Q: The target is a response regulatory domain-containing protein from Legionella.

Target sequence: MRVLIVEDSAFNAFCLRRLLESVVASISVTIVNNSQAALSFVNNYCPDIVVVDGDLGASPDEMNCNGPELAGILLQKYPQLPIVAWSDSDAMREDFIKVFKSHGLFLNEYNSWPKVIGLERIHKTWSYYFGEFIGGQNPSFASQTSINYY

Starting minibinder sequence: SNYEKLVTEEDKKELLKLARLAFRLDREYKKVEEAYDKYGPSPELERKFEEIEKEFEEIFEKVMKKYKTKPFIYPVLRELFLRIRREN

Backbone model:
Amino acid sequence: MRVLIVEDSAFNAFCLRRLLESVVASISVTIVNNSQAALSFVNNYCPDIVVVDGDLGASPDEMNCNGPELAGILLQKYPQLPIVAWSDSDAMREDFIKVFKSHGLFLNEYNSWPKVIGLERIHKTWSYYFGEFIGGQNPSFASQTSINYY
Amino acid sequence: SNYEKLVTEEDKKELLKLARLAFRLDREYKKVEEAYDKYGPSPELERKFEEIEKEFEEIFEKVMKKYKTKPFIYPVLRELFLRIRREN
Repeated sequence: MRVLIVEDSAFNAFCLRRLLESVVASISVTIVNNSQAALSFVNNYCPDIVVVDGDLGASPDEMNCNGPELAGILLQKYPQLPIVAWSDSDAMREDFIKVFKSHGLFLNEYNSWPKVIGLERIHKTWSYYFGEFIGGQNPSFASQTSINYY
Repeated sequence: SNYEKLVTEEDKKELLKLARLAFRLDREYKKVEEAYDKYGPSPELERKFEEIEKEFEEIFEKVMKKYKTKPFIYPVLRELFLRIRREN
């Protein structure tokens, strides 16, 4: 399982990596600190999921952009790529809502994370996107389109 | 913040020490990134990245071992980190 974290704070990025590694087996986490590096990585390595911080420190005069615009570019090129909006900012969350909606998506508890995310919510996100197919935590769901799991 | 109310003053003092260390490491990491951007990759810069990453991992390992039954410890560490960053 390959994860890309797009985050310009080393503290935030390393903390999330540690949390992901504690929940998801056989995970490979890559961290980049700007949108251009993120676009390059996705194009060359095809991660299974991307976690995108809202504020990447971009200015209008740069080739780089903030998280909401980055998510839009990624969804345009890779409509099936799971993207998690990772922010505590209401303004950034509103921008993510607009971008996701323009691609037929809605923010929910699986693809919109607070900066401080709990282990159970990470697990639920994996179940939502990958089900029991990847990560090995709930393999009983991996092979069925109709399952009795009462 | 709401999270600080969920920890003892003793825990908050220790977390403040860890947050001060984390802030220093975050600033050092930015300086290494700036040097990398200006001068390009080198064995010395790669070693500095690895050393700083290792020190961050030691902070998080200490927090996980000591406070594993206190689910709000990471929120408090983060809030203290952000406060220190705003003051500097």

A: All structures and binding changes described here are computed predictions, not experimental observations.

Q: What happens when the binder takes p.Ala22Ile in helix 1 and p.Glu53Gln in helix 2?

A: Predicted affinity is much lower, and the mutant has no reliable placement on the target. In the parent sequence, meaning the best design so far, binder Ala22 rests against target Phe11, while binder Glu53 touches target Phe14 and forms a salt bridge with target Arg17. Isoleucine may crowd the first site and glutamine removes the charge from the second, but their effects cannot be separated.

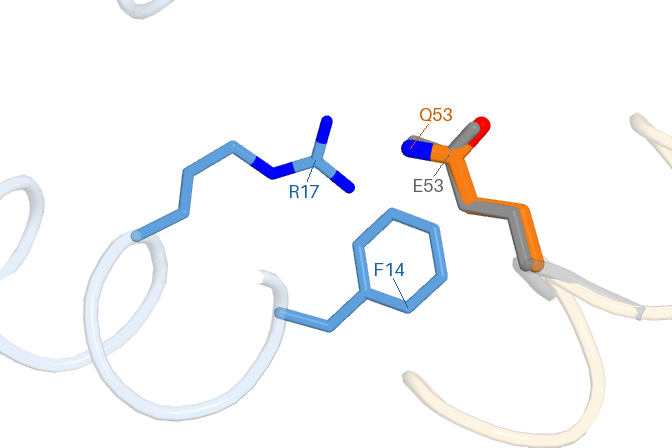
The p.Glu53Gln site near target Phe14 and Arg17, with the old side chain in gray, the new one in orange and target residues in blue. These views use one predicted model apiece and draw its polar contacts as dashes; the text goes by what most predictions agree on, which may be fewer bonds.

Q: How about p.Phe60Tyr in helix 2 with p.Pro75Gln in helix 3?

A: This pair gives far lower predicted affinity. Binder Phe60 normally lies among target Phe11, Phe14, Cys15 and Arg18, and binder Pro75 meets target Val116. Both substitutions add polar groups at these contacts, but without a trustworthy bound structure, neither can be singled out.

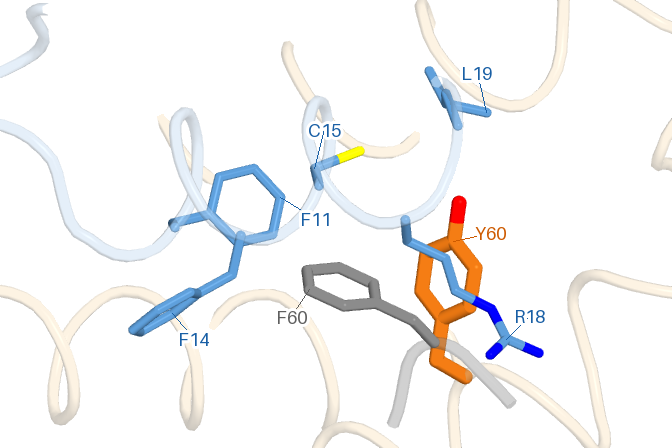
The p.Phe60Tyr site with target Phe11, Phe14, Cys15 and Arg18.

Q: And p.Phe60Lys together with p.Phe81Leu in helix 3?

A: Predicted affinity is again much lower, and the binding mode is uncertain. Lysine would put a positive charge near target Arg18, where repulsion is plausible. Leucine removes the ring that binder Phe81 sets against target Phe11. Either change could contribute.

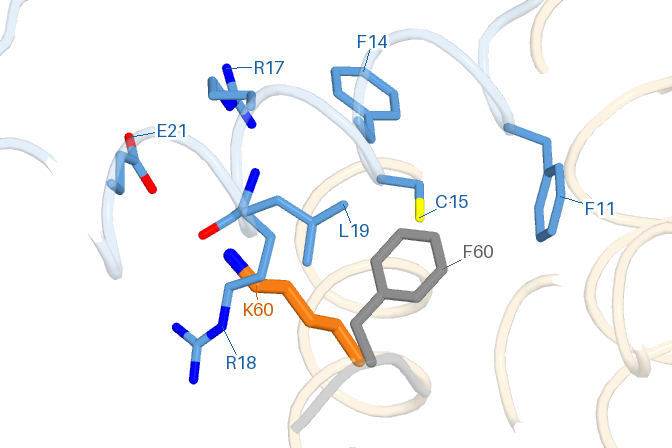
The p.Phe60Lys site with target residues including Phe11, Phe14, Arg17 and Arg18.

Q: What does p.Ala22Tyr do alone?

A: It leaves predicted affinity far lower, with no dependable model of the complex. Binder Ala22 contacts target Phe11 with only a methyl group for a side chain. A bulky replacement probably takes space that the target's ring needs, which would also fit the earlier isoleucine mutant.

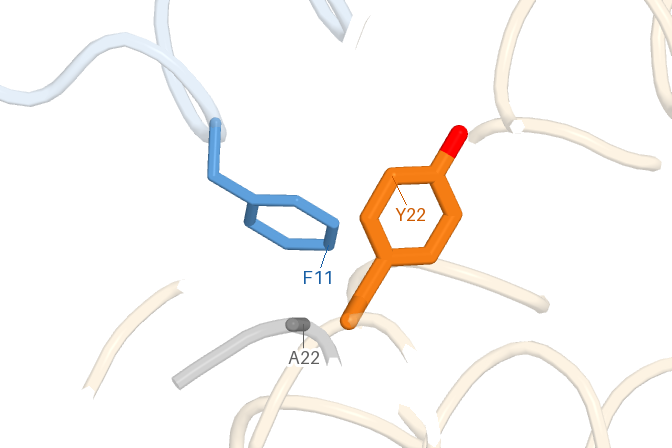
The p.Ala22Tyr site beside target Phe11.

Q: What about p.Phe56Lys in helix 2?

A: The mutant has much lower predicted affinity and docks differently. Binder Phe56 spans target Ala10, Phe11 and Phe14, whereas lysine only grazes target Ala10. A flexible, charged side chain seems a poor replacement for a broad ring on this hydrophobic patch.

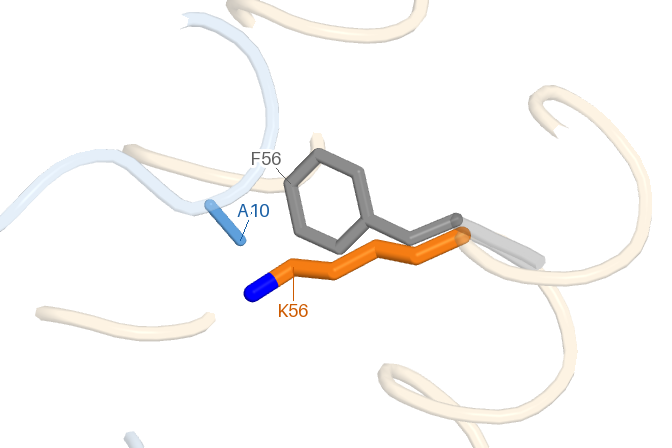
The p.Phe56Lys site beside target Ala10.

Q: How do p.Glu53Met and p.Phe60Ala fare together?

A: Predicted affinity is far lower, and no clear bound arrangement emerges. Methionine cannot keep binder Glu53's salt bridge to target Arg17, and alanine is unlikely to reach across target Phe11, Phe14, Cys15 and Arg18 as binder Phe60 does. The cost could come from either or both.

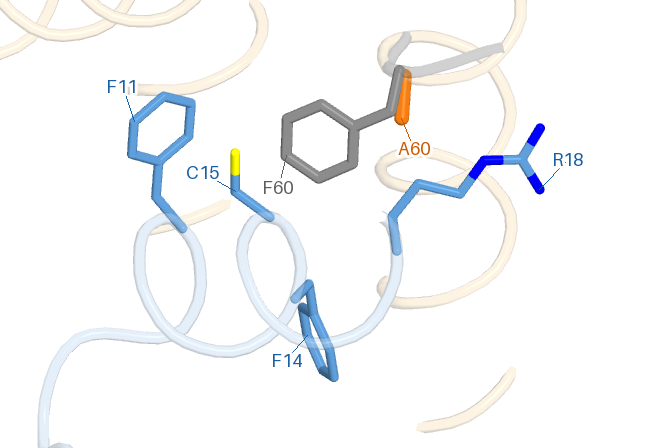
The p.Phe60Ala site with target Phe11, Phe14, Cys15 and Arg18.

Q: And p.Phe60Ser by itself?

A: Much lower predicted affinity results, and the binder's position is unresolved. Serine is short and uncharged, so it probably gives up the ring's packing around target Phe14 and Arg18 without offering another interaction in return. The starting design remains the parent sequence.

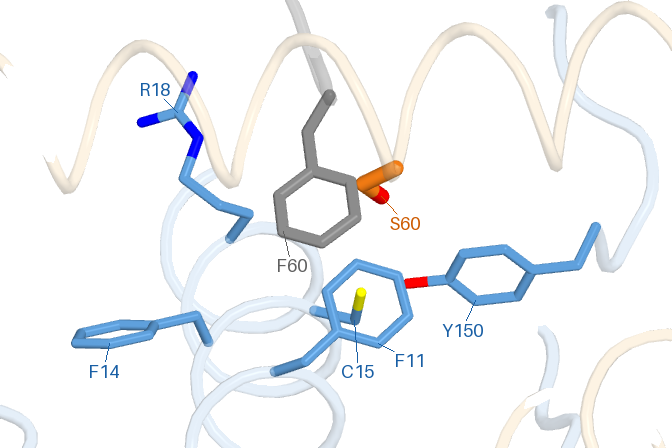
The p.Phe60Ser site with target residues including Phe11, Phe14, Cys15 and Arg18.

Q: What follows from p.Ser1Met and p.Lys70Asn, both outside the binder's helices?

A: Predicted affinity is higher, and both substitutions join the parent sequence. Neither position holds a consistent contact with the target, before or after. Elsewhere, binder Arg78 gains a hydrogen bond to target Asn12, but the contacts do not explain how either substitution would bring that about.

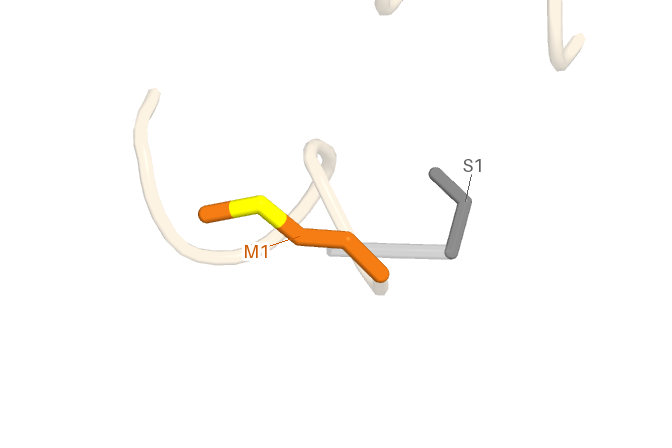
The p.Ser1Met site, with no target residue near enough to be drawn.

Q: What is the effect of p.Phe81Tyr?

A: Predicted affinity is much lower than for the new parent sequence. Tyrosine still lies against target Phe11, and binder Asp26 even gains a hydrogen bond to target Ser9. However, packing is lost between binder Glu53 and target Arg17, and between binder Met64 and target Arg18. The added hydroxyl may be awkward to accommodate in a nonpolar spot, though the contacts do not clearly account for so large a drop.

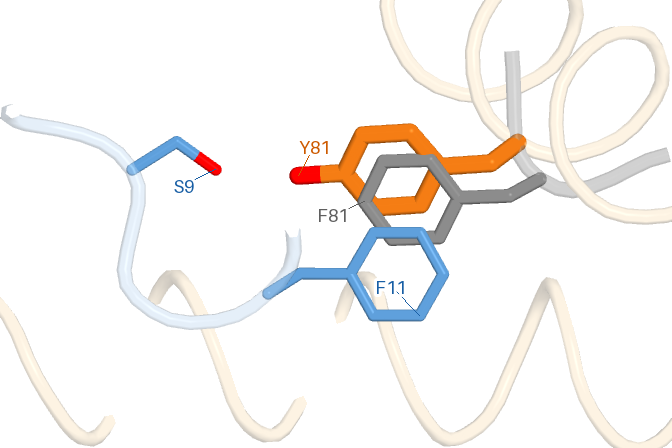
The p.Phe81Tyr site with target Ser9 and Phe11.

Q: What about p.Pro75Gln paired with p.Arg85Tyr, both in helix 3?

A: This mutant has higher predicted affinity and becomes the parent sequence. Binder Gln75 keeps proline's contact with target Val116. Binder Arg85 has no lasting partner on the target, but the tyrosine replacing it hydrogen-bonds to target Asp8 and leans on target Ser9.

The binder also shifts. Its Asp26 now touches and hydrogen-bonds to target Ser9, and its Glu57 meets target Phe14. Binder Tyr29 and Glu53 leave that ring, and the latter also stops packing against target Arg17. The tyrosine's new contacts may help, as may glutamine's greater ease in a helix, but neither substitution is tested alone.

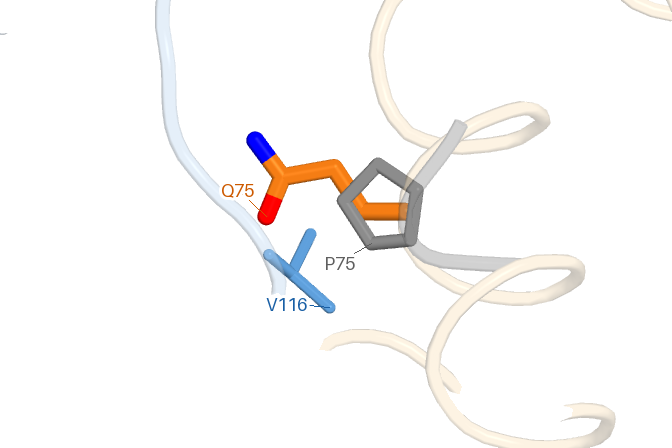
The p.Pro75Gln site beside target Val116.

Q: How does p.Arg78Met, in the same helix, compare?

A: Its predicted affinity is lower. Binder Arg78 hydrogen-bonds to target Asn12 and lies along target Cys15 and Val116; of these, methionine keeps only the cysteine contact. Packing elsewhere is reshuffled, with binder Tyr3 reaching target Val116 and binder Glu57 leaving target Phe14, among other changes. The position appears to benefit from arginine's polar tip as well as its length.

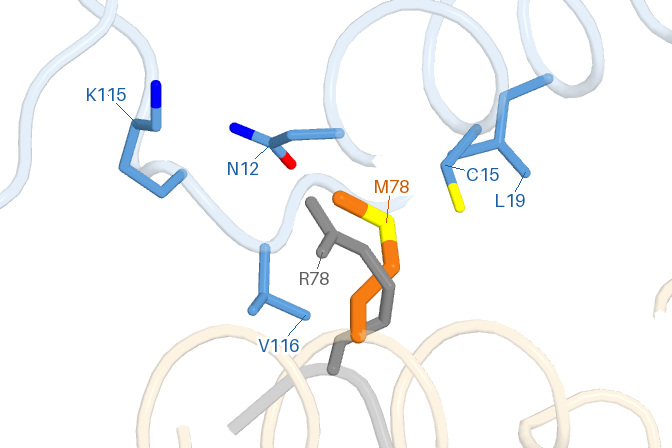
The p.Arg78Met site with target residues including Asn12, Cys15 and Val116.

Q: And p.Phe56Trp with p.Phe81Glu?

A: Predicted affinity falls far lower, without a convincing docked structure. Both original binder rings touch target Phe11. Tryptophan may be too large for its site, and glutamate would bring a charge against a hydrophobic ring, but the share of each is unknown.

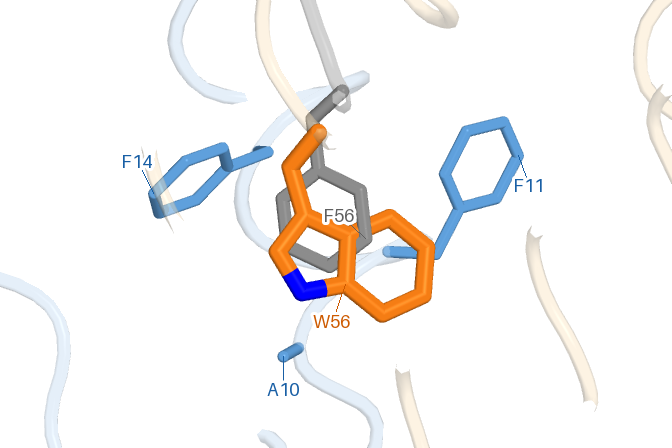
The p.Phe56Trp site with target Ala10, Phe11 and Phe14.

Q: What do p.Asp26Asn in helix 1 and p.Leu82Glu in helix 3 do?

A: Together they make predicted affinity much lower and leave the docking in doubt. Binder Asp26 hydrogen-bonds to target Ser9 and to the backbone of target Ala10 and Phe11, at the start of a helix. A carboxylate suits the exposed backbone NH groups of such a site, and neutral asparagine may serve less well. Binder Leu82, which rests against target Lys115, changes too, so it could also be responsible.

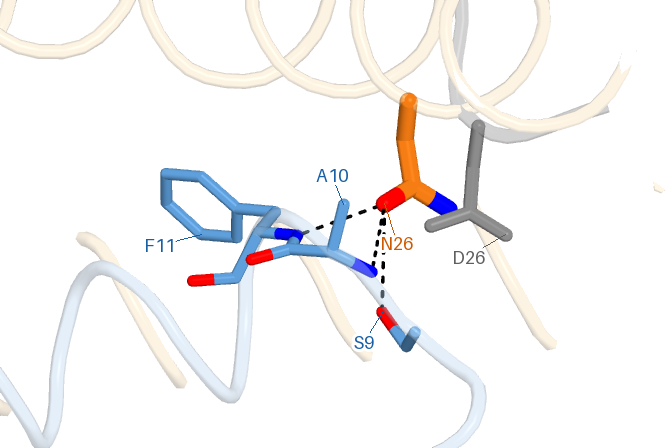
The p.Asp26Asn site with target Ser9, Ala10 and Phe11.

Q: What if helix 3 takes p.Phe72Asn and p.Tyr85Arg?

A: Predicted affinity is far lower. Restoring arginine trades binder Tyr85's hydrogen bond to target Asp8 and its packing against target Ser9 for a faint touch on that serine. Binder Phe72 has no persistent target contact, and asparagine there only brushes target Leu119. Other contacts move too, with binder Phe56 losing target Ala10. Losing the tyrosine plausibly matters, but removing the phenylalanine could also disturb the binder's own fold.

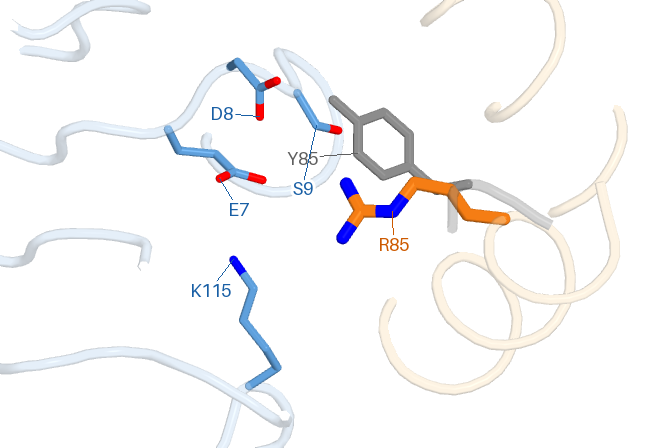
The p.Tyr85Arg site with target Glu7, Asp8, Ser9 and Lys115.

Q: How about p.Phe56Glu with p.Arg78Val?

A: The result is much lower predicted affinity, with no credible binding geometry. Glutamate would face the nonpolar side chains of target Ala10, Phe11 and Phe14, echoing the earlier lysine at this position. Valine cannot supply binder Arg78's hydrogen bond to target Asn12. Both probably contribute.

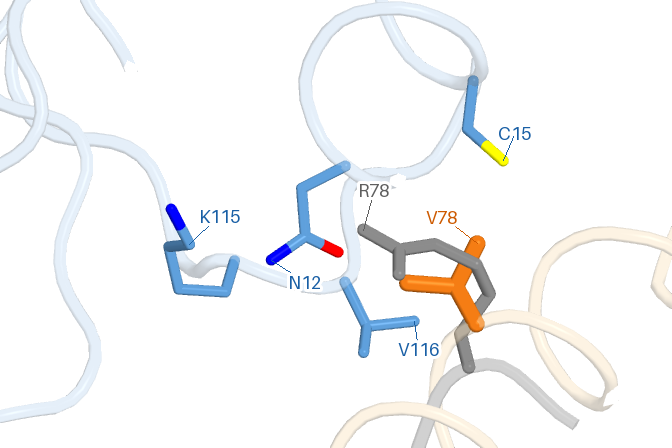
The p.Arg78Val site with target Asn12, Cys15, Lys115 and Val116.

Q: And p.Asp26Tyr combined with p.Glu57Val in helix 2?

A: Here too predicted affinity is far lower, and the complex cannot be modelled reliably. Tyrosine is probably too bulky to reproduce binder Asp26's hydrogen bonds to the target backbone. Valine removes the charge of binder Glu57, which in the parent sequence touches target Phe14 and forms a salt bridge with target Arg18. Either loss might be enough.

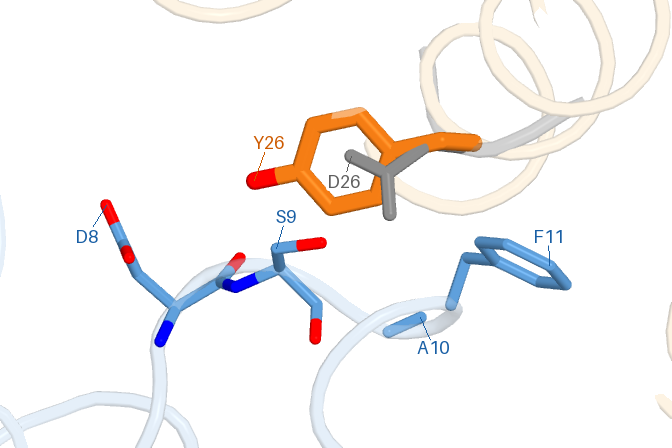
The p.Asp26Tyr site with target Asp8, Ser9, Ala10 and Phe11.

Q: What happens with p.Phe60Glu?

A: Predicted affinity is about unchanged, and the substitution is not carried forward. In this parent sequence, binder Phe60 lies against target Phe14 and Arg18. Glutamate loses the former contact but keeps the latter and adds a salt bridge to it, while binder Ile59 loses touch with target Phe11. The charge pairing may repay the lost packing in a way serine cannot, although the serine mutant comes from a different parent sequence.

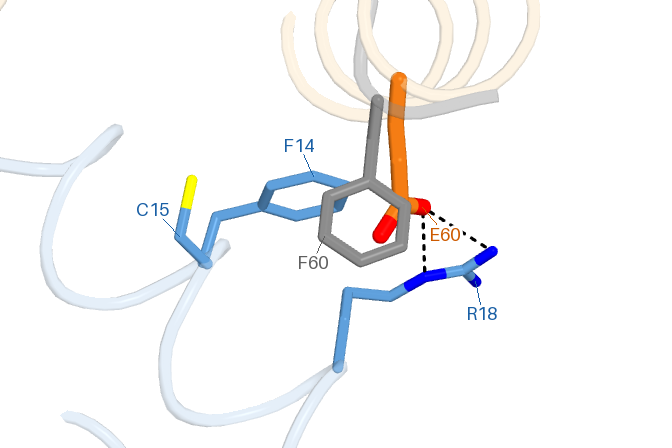
The p.Phe60Glu site with target Phe14, Cys15 and Arg18.

Q: What does p.Lys30Thr in helix 1 do?

A: It gives much lower predicted affinity and no well-defined complex. Binder Lys30 hydrogen-bonds to the backbone of target Asp8 in the starting design but only skims that residue in the parent sequence, so the contacts do not explain the size of the effect. Lost attraction to the aspartate and threonine's weaker preference for helices are both possibilities.

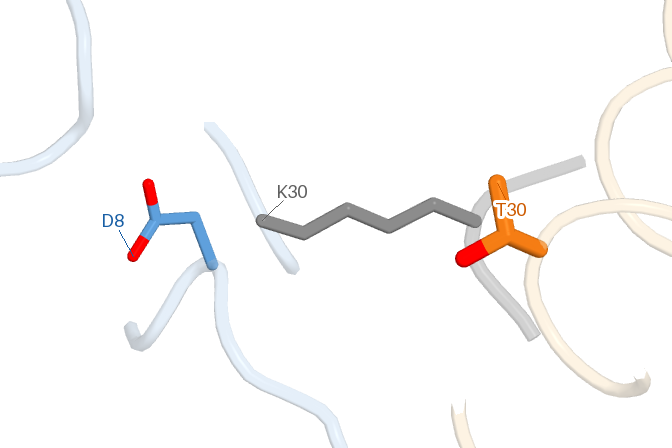
The p.Lys30Thr site beside target Asp8.

Q: And p.Leu77Phe in helix 3?

A: Predicted affinity is higher, and the substitution is kept. Binder Leu77 hardly reaches target Phe11, whereas phenylalanine settles against it. The larger ring probably fills spare room there, apparently outweighing the loss of binder Ile59's contact with target Phe11 and of binder Tyr85's hydrogen bond to target Asp8.

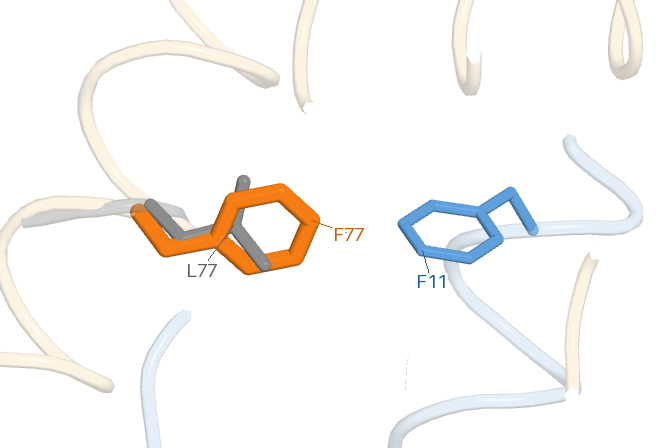
The p.Leu77Phe site beside target Phe11.

Q: Which design comes out best overall?

A: The best carries p.Ser1Met, p.Lys70Asn, p.Pro75Gln, p.Leu77Phe and p.Arg85Tyr. Its predicted affinity is much higher than the starting design's, and its interface is modelled with confidence.

Final sequence: MNYEKLVTEEDKKELLKLARLAFRLDREYKKVEEAYDKYGPSPELERKFEEIEKEFEEIFEKVMKKYKTNPFIYQVFRELFLRIYREN

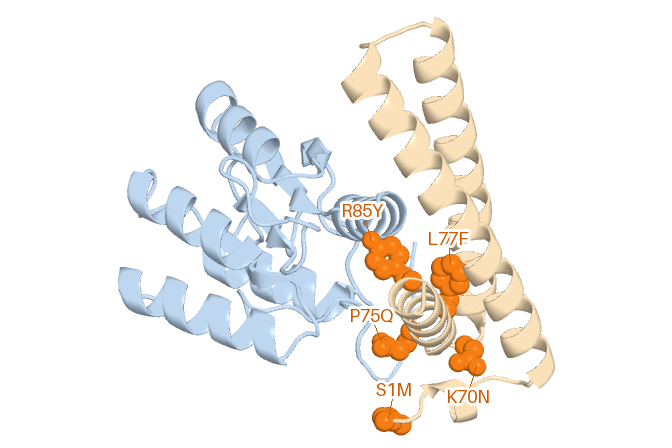
The whole final complex, with the target in pale blue, the binder in pale orange and the side chains that differ from the start as orange spheres.

Q: What does this target want from a binder?

A: The predictions favor a close-fitting hydrophobic pocket around target Phe11, formed by a small binder Ala22 and the rings of binder Phe56, Phe77 and Phe81. Beside it, they favor binder Asp26 hydrogen-bonding to target Ser9 and the adjoining backbone, and binder Arg78 reaching target Asn12.

At the edges, the favored design sets binder Tyr85 against target Ser9, binder Gln75 against target Val116 and binder Leu82 against target Lys115. Salt bridges join binder Glu57 to target Arg18 and binder Arg86 to target Asp88, though none of these edge contacts is tested alone. Binder position 60 seems to need a side chain that engages target Arg18, either phenylalanine or, in the one background tested, glutamate.

The predictions argue against bulk at binder position 22, charge at 56, serine at 60, methionine at 78 and an added hydroxyl at 81. They also favor keeping binder Lys30 over threonine, despite how little it touches the target.